# Side chains at a nanobody interface with an AMIN-like protein

The target is an AMIN-like domain-containing (lipo)protein from Arsenicicoccus.

Target sequence: MSALTRRLAAATTALAAVGAVSVTTLPAADAATSCRVRWGSQNKAINLSSPVTGTPVADLRTGHHACYDRVVFELKGRTGATVAGYVGTARSPQVIAVGSRTNLVPMGVKPGQALPTRFSTVRGVVYAGKVDGLDAVGIVTRARLPYRVFVVKGPGANNRVVVDVAHRW

Starting nanobody, numbered sequentially along the chain: QVQLVESGGGLVRPGGSLRLSCAASGSPFILSRMGWYRQAPGKQRELVARILFGILINYADSVKGRFTISRDNAKNAVYLQMNSLKPEDTAVYYCNAGNFLSLTPDYWGQGTQVTVSS

Predicted structure:
């Protein structure tokens, strides 16, 4: 963790160059395809009152989408109390910590194991083991970006905890 | 470096109340974990209450329903409201804070004495 927090000495930002543009009555089609989200980057939680613990994980996967990268924790049952938040400073590597009273990784995954992700926003997912009585994962991001945490029912009796990290503000 | 300063300890009769406060200063990190531990003479330090991300709270079974932890994010402070105090709550109470996934050690206050006796 601390090595991760010290690796990013500079923020890397893909800059969209917007030069001085003479306004003609052109359609604003480019602006209409913007990936603007209002999720914020503050700490988040789901299921705080749930008594559920220990639900096994069927799968942990990632995916790239047009406006965000997605991390999915597919549980073999009901979700439990889960918190997430950025851990670090403006100068450290950006990591969203996820902690849950259920499991977050499939059986057999060891602390320190990573699911390498070569996406533009989510750069990796690392299992941290049990931390403060919670199963814990770090989601490495290119920057402090808006994110959301929510549950999707299915497939079947499973439930999916989803973390989306937006590509930009 | 982070410095944690506790206050609010003292002597109280059984059934009484105290409110402990802990202020953090100097942190270059987000303190995603804050909480209270206690240590009675001859015993190991034990968790009393912990708040993660300012949201998720855990209590020791022995204090549930009597103690309440809260956090003021603006002041970077954590509080422990202790009601219905019992002699077995007598201990030095320590503020603890850290980063949830950090490899660096947690920070600890110097402790404040709570004594519950008639």
């Amino acid at each position: 963790m601390s090595a991760l927090t010290r690796r990013l000495a500079a923020a890397t930002t893909a800059l969209a160059a917007v030069g001085a543009v003479s306004v003609t009555t052109l359609p604003a089609a480019d602006a209409a395809t913007s990936c603007r989200v209002r999720w914020g980057s503050q700490n988040k939680a789901i299921n705080l009152s749930s008594p559920v613990t220990g639900t096994p994980v069927a799968d942990l996967r990632t995916g790239h989408h047009a406006c965000y990268d997605r991390v999915v924790f597919e549980l073999k049952g009901r979700t439990g109390a889960t918190v997430a938040g950025y851990v670090g400073t403006a100068r450290s590597p950006q990591v969203i910590a996820v902690g849950s009273r259920t499991n977050l990784v499939p059986m057999g995954v060891k602390p320190g194991q990573a699911l390498p992700t070569r996406f533009s926003t989510v750069r990796g997912v690392v299992y941290a083991g049990k931390v403060d009585g919670l199963d814990a994962v770090g989601i490495v991001t290119r920057a402090r970006l808006p994110y959301r945490v929510f549950v999707v029912k299915g497939p079947g009796a499973n439930n999916r905890v989803v973390v989306d990290v937006a590509h930009r503000w | 470096q982070v410095q944690l300063v506790e206050s609010g300890g003292g002597l109280v009769r059984p059934g009484g109340s105290l409110r402990l406060s802990c202020a953090a200063s100097g942190s270059p990190f987000i303190l995603s974990r804050m909480g209270w531990y206690r240590q009675a003479p001859g015993k190991q330090r034990e968790l009393v209450a912990r708040i993660l991300f300012g949201i998720l709270i855990n209590y020791a079974d022995s204090v549930k329903g009597r103690f309440t932890i809260s956090r003021d994010n603006a002041k970077n402070a954590v509080y422990l409201q202790m009601n219905s105090l019992k002699p077995e709550d007598t201990a030095v109470y320590y503020c603890n804070a850290g980063n949830f996934l950090s490899l660096t050690p947690d920070y600890w206050g110097q402790g404040t004495q709570v004594t519950v006796s008639s």

All structures and effects on binding are computed, with each effect judged from a model's assessment of the predicted interface rather than from experiment.

## The CDR2 and CDR3 loops

Trial 1 makes I57T + S102R in the starting binder. I57 in CDR2 only grazes the target's R101, and S102 in CDR3 has no lasting contact. The pair is predicted to improve binding and is carried forward. T57 remains marginal, while R102 forms a salt bridge with the target's D132, and the binder's L103 reaches the target's T5. The added charge pairing is a plausible cause, though neither edit is tested alone.

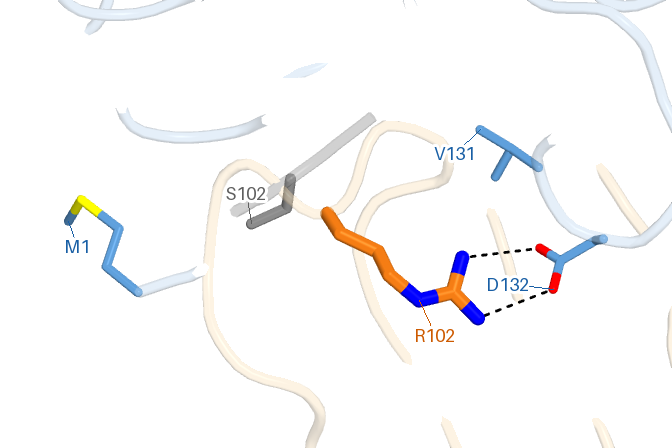
S102R near the target's V131 and D132, with the old side chain gray, the new one orange and target residues blue. These views use one predicted model apiece and draw its polar contacts as dashes; a bond that most other predictions lack is treated as absent in the text.

Trial 2 tries L56M + N99W. The binder's L56 rests against the target's V83 and L134, while N99 brushes the target's V87 and G88. These edits are predicted to impair binding greatly. Both new side chains touch more of the target, with M56 extending to its L48, A81 and R101, although the binder's L103 loses its contacts. Touching more is evidently not enough, and the contacts do not explain so large a loss.

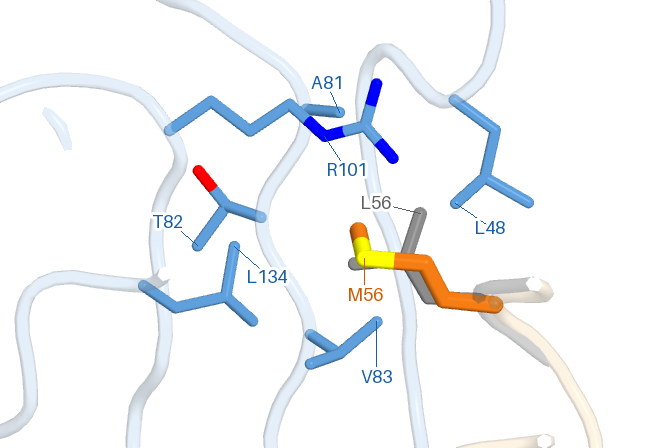
L56M beside the target's L48, A81, V83, R101 and L134.

Trial 3 is F53L. This CDR2 residue makes a backbone hydrogen bond to the target's N43 and covers its V83, A84, G85 and V87. Predicted binding is essentially unchanged, and F53 stays. Leucine keeps everything except the contact with the target's V87, suggesting that an aromatic ring is optional here.

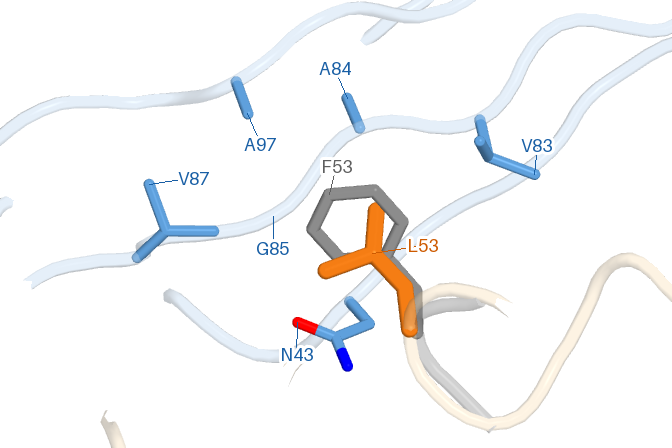
F53L among the target's N43, V83, A84, G85 and V87.

## CDR3 and the target strands around A97

Trial 4 combines F29G + R50Y + F100L + L101I. F29 touches the target's G88 and T89, and R50 forms a salt bridge with its D132. In CDR3, F100 covers the target's A97, G99, V131, L134 and A136, and L101 meets its V87 and A97. The combination is predicted to impair binding relative to the best design so far. G29 hardly touches, L100 covers less, and I101 shifts toward the target's A128, V137 and G138. Y50 hydrogen-bonds to the backbone of the target's D132, but the salt bridges from binder positions 50 and 102 disappear. Lost charge pairing and lost nonpolar contact may both contribute.

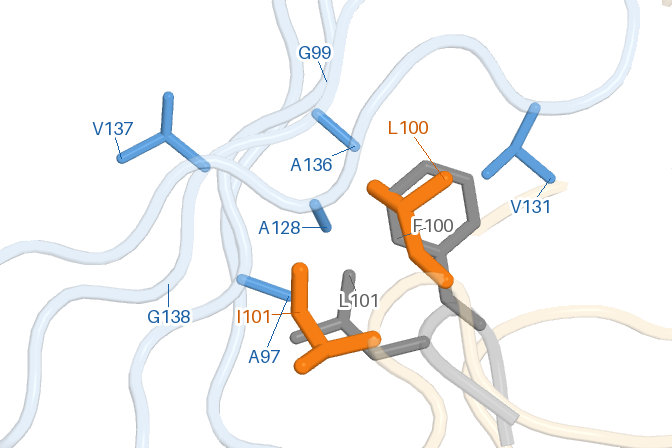
F100L + L101I with the target's A97, A128, V131, A136, V137 and G138.

Trial 5 isolates F100L, replacing the ring that spans that largely nonpolar patch around the target's A97. On its own, the edit is predicted to impair binding. Leucine retains the target's A97, V131 and A136 but misses G99 and L134. The binder also loses the R102 salt bridge and the L103 contacts. In this setting, the smaller side chain probably supports CDR3 less well.

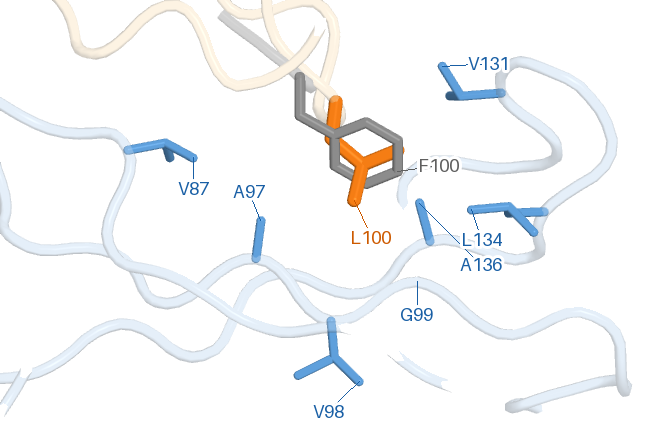
F100L over the target's A97, G99, V131, L134 and A136.

Trial 6 replaces the same ring, lying between the target's A97 and L134, through F100P. A severe impairment of binding is predicted, and the variant cannot be placed reliably on the target. Proline has little reach and restricts the backbone, so it may both uncover the patch and distort the loop.

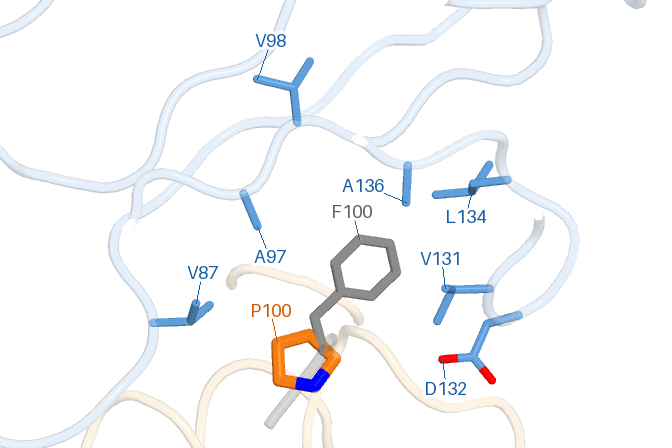
F100P laid onto the earlier design's pose, near the target's A97, V131, L134 and A136.

Trial 7 makes R102N + L103T. R102 pairs with the target's D132, and L103 leans on T5 and L8 near the target's N terminus. This is predicted to impair binding. Neither replacement holds a steady contact, probably because asparagine lacks the charge and threonine the nonpolar reach of the residues they replace.

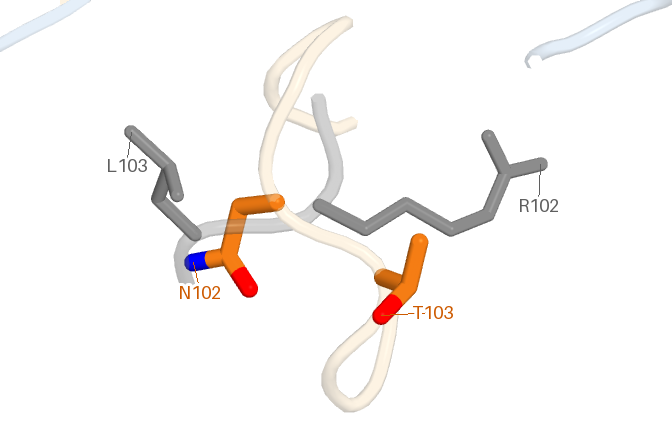
R102N + L103T with the old binder laid onto the new pose and no target residue close enough to draw.

## Binder positions 55 and 56 and the neighboring loops

Trial 8 is I55L. The binder's I55 lies against the target's N43, K44, A45, L48 and V83. The edit is predicted to improve binding and joins the best design so far. L55 keeps the target's N43, K44 and A45, while the binder's L56 takes over the contact with L48. Moving the side-chain branch one carbon outward may let the two neighbors fit together better.

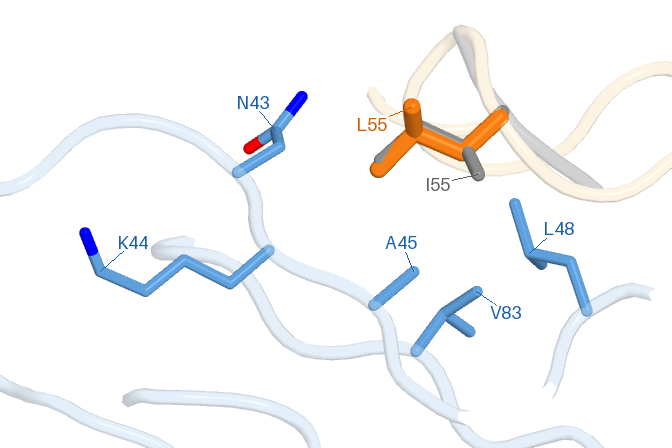
I55L alongside the target's N43, K44, A45, L48 and V83.

Trial 9 pairs F100L + L103P. F100 covers the patch around the target's A97, and L103 touches its L8. Together they are predicted to impair binding sharply, leaving no dependable model of the complex. The loss exceeds that of F100L in trial 5, so proline may be disturbing CDR3, although the parent design also differs.

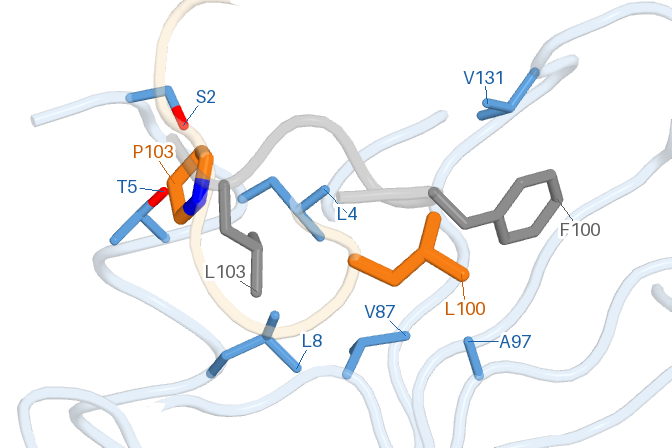
F100L + L103P laid onto the earlier design's pose, with the target's T5, L8, A97 and V131.

Trial 10 tests L55T + F100T. L55 contacts the target's N43 through A45, and F100 the patch around its A97. The pair is predicted to impair binding heavily. T55 touches only the target's L48, and T100 merely skims its A97, V131 and A136. Short, polar threonine seems unable to replace the larger hydrophobic side chains, though the two effects cannot be separated.

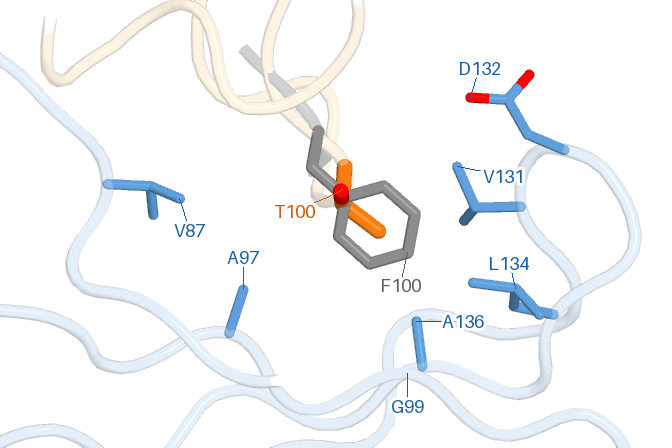
F100T facing the target's A97, G99, V131, L134 and A136.

Trial 11 introduces S32T + L56G. S32 in CDR1 is just within reach of the target's V87, while L56 sits among its L48, V83 and L134. Here the edits are predicted to impair binding greatly, and the binder's placement becomes uncertain. Glycine removes the side chain from a hydrophobic cluster, making it the likelier cause.

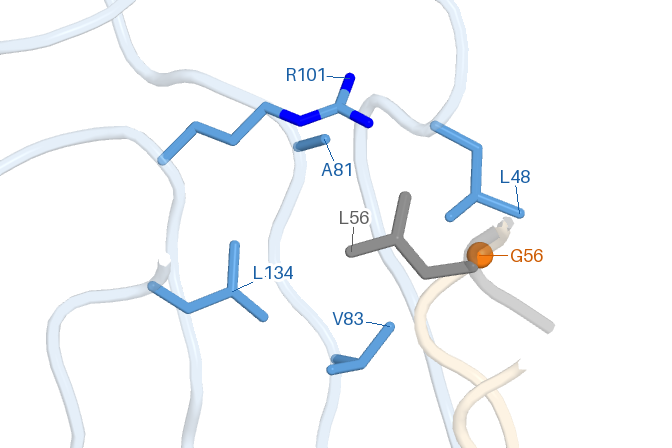
L56G laid onto the earlier design's pose, near the target's L48, V83 and L134.

Trial 12 makes L56K + L101F. L56 occupies that same cluster, and the binder's L101 touches the target's V87 and A97. The result is a large predicted impairment of binding, with no trustworthy arrangement of the two proteins. Lysine may bring an unwelcome charge among hydrophobic residues, and phenylalanine may crowd the CDR3 site.

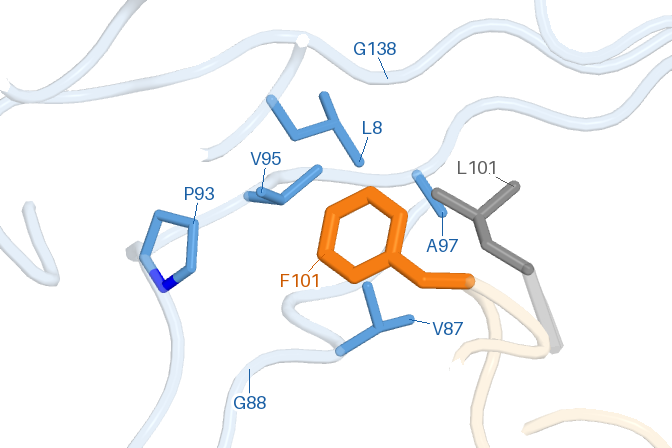
L101F laid onto the earlier design's pose, near the target's V87, V95, A97 and G138.

## Across the three binding loops

Trial 13 changes CDR1 with F29L + R33A. F29 rests on the target's T89, and R33 forms a salt bridge with its D132. The changes are predicted to impair binding. L29 keeps its partner, but A33 loses steady contact. The missing salt bridge is the likely cost, apparently not repaid by a new hydrogen bond from the binder's N58 to the backbone of the target's D132.

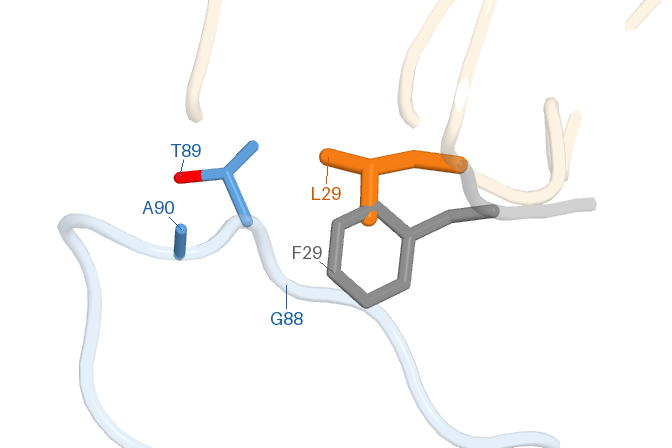
F29L next to the target's G88, T89 and A90.

Trial 14 combines L55Q + L56W + N99Y + F100L. L55 lies along the target's N43 through A45, and L56 in its L48, V83 and L134 cluster. N99 hydrogen-bonds to the backbone of the target's V87, and F100 covers the patch around its A97. The set is predicted to impair binding severely, and no reliable complex emerges. Added polarity at binder position 55 or bulk at 56 and 99 could be responsible.

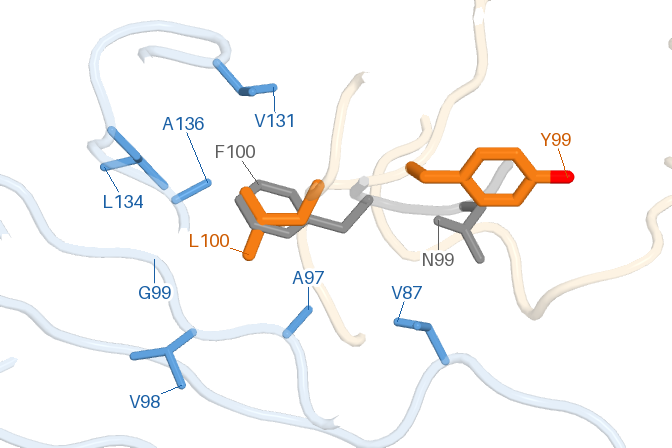
N99Y + F100L near the target's V87, A97, V131 and L134.

Trial 15 makes F53L + L55W + F100L + L101V. The old CDR2 residues contact the target around N43 and V83, and the old CDR3 residues around V87 and A97. This combination is predicted to impair binding greatly, and its position on the target is unresolved. Shrinking several hydrophobic side chains while enlarging another may spoil the overall fit, even though F53L alone is tolerated.

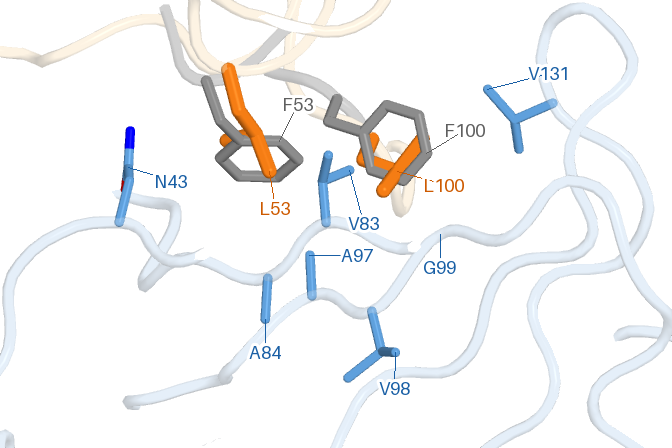
F53L + F100L with the target's N43, V83, A84, A97 and V131.

Trial 16 tries F29Y + L52I + N58T + F100L. F29 touches the target's T89, L52 its L134, and F100 the patch around its A97, while N58 has no regular partner. The set is predicted to improve binding, and all its edits are carried forward.

Y29 moves to the target's S92 and P93. The binder's P28 gains a backbone hydrogen bond to the target's T89, and the binder's I30 forms a backbone-to-backbone hydrogen bond with the target's V87. I52 keeps the target's L134, and T58 grazes its R101. As in trial 5, L100 covers less and the R102 salt bridge is lost. Better seating of CDR1 may outweigh those losses, but no single edit can be credited. An edit that is costly alone can still belong to a favorable combination.

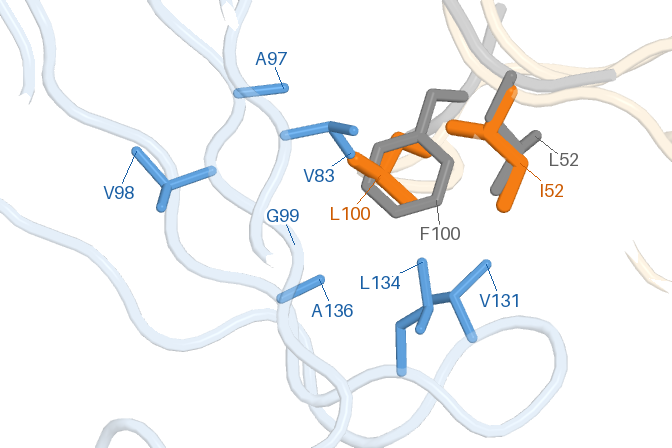
L52I + F100L by the target's V83, A97, V131, L134 and A136.

Trial 17 makes Y29A + I30T + I52F + N99Y. Y29 lies on the target's S92 and P93, I30 hydrogen-bonds to its V87, I52 touches its L134, and N99 brushes its V87 and V131. These edits are predicted to impair binding. A29 contacts the target's G88 instead, and T30 loses the backbone hydrogen bond. F52 keeps its partner and Y99 remains peripheral, so a loosened CDR1 is the most apparent explanation.

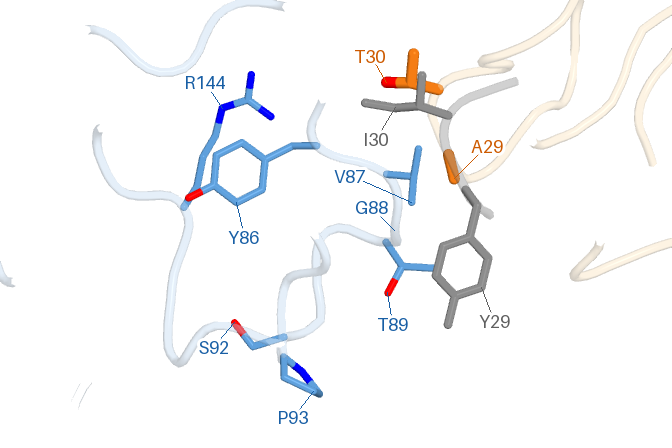
Y29A + I30T along the target's V87, G88, T89, S92 and P93.

Trial 18 is I52Q + L56V. I52 touches the target's L134, and L56 its L48, V83, R101 and L134. The pair is predicted to impair binding substantially. Q52 still meets the target's L134, but V56 retains only V83. Valine is probably too short to span the cluster, and glutamine's polar amide may suit its nonpolar neighbor poorly.

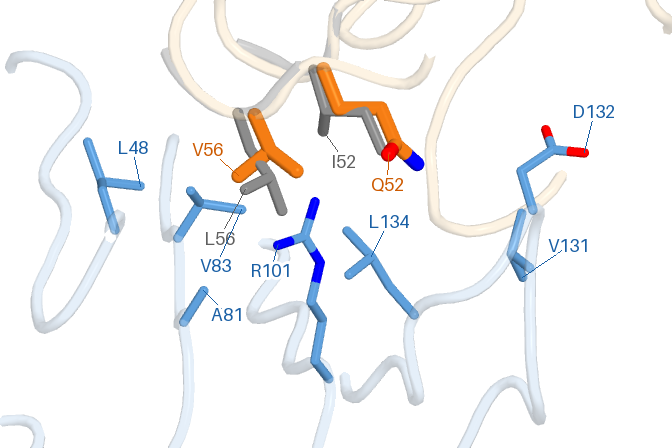
I52Q + L56V among the target's L48, V83, R101 and L134.

## The interface as a whole

The best design overall comes from trial 16. It carries F29Y + L52I + I55L + I57T + N58T + F100L + S102R and is predicted to bind far better than the start, with a confidently modelled interface.

Final sequence: QVQLVESGGGLVRPGGSLRLSCAASGSPYILSRMGWYRQAPGKQRELVARIIFGLLTTYADSVKGRFTISRDNAKNAVYLQMNSLKPEDTAVYYCNAGNLLRLTPDYWGQGTQVTVSS

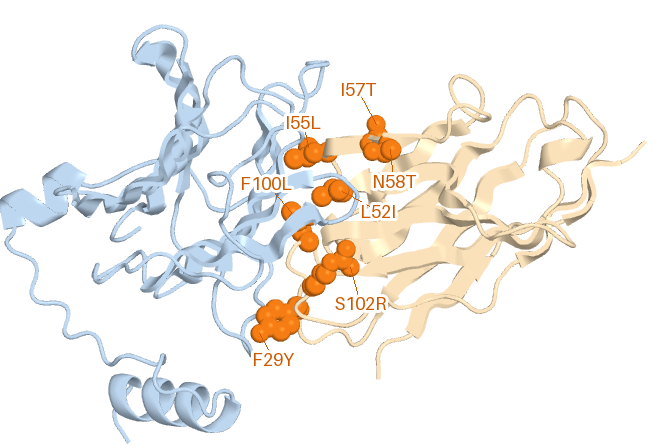
The whole final complex, with the target pale blue, the binder pale orange and side chains that differ from the start as orange spheres.

The predictions favor hydrophobic side chains of well-matched size across the target's strands. In CDR2, that means leucine at 55 against the target's N43 through A45, and leucine at 56 across its L48, V83 and L134. Every replacement at 56 accompanies a large predicted loss, though always alongside other edits. Binder position 53 accepts phenylalanine or leucine, and the favored designs have leucine or isoleucine at 52. In CDR3, positions 100 and 101 supply nonpolar cover around the target's A97 and A136. Phenylalanine is preferred at 100 in the direct comparison, while leucine works within the final combination.

Polar contacts complete the favored interface. The binder's R33 and R50 pair with the target's D132, whereas R102 ends up against its V131 without a salt bridge. In CDR1, Y29 lies on the target's S92 and P93, with P28 and I30 making backbone hydrogen bonds to its T89 and V87.

The predictions argue against proline at binder position 100 and, less directly because the edits come in groups, against proline at 103, small or polar residues at the hydrophobic sites, large aromatics at 55, 56 or 99, and removal of the arginines facing the target's D132.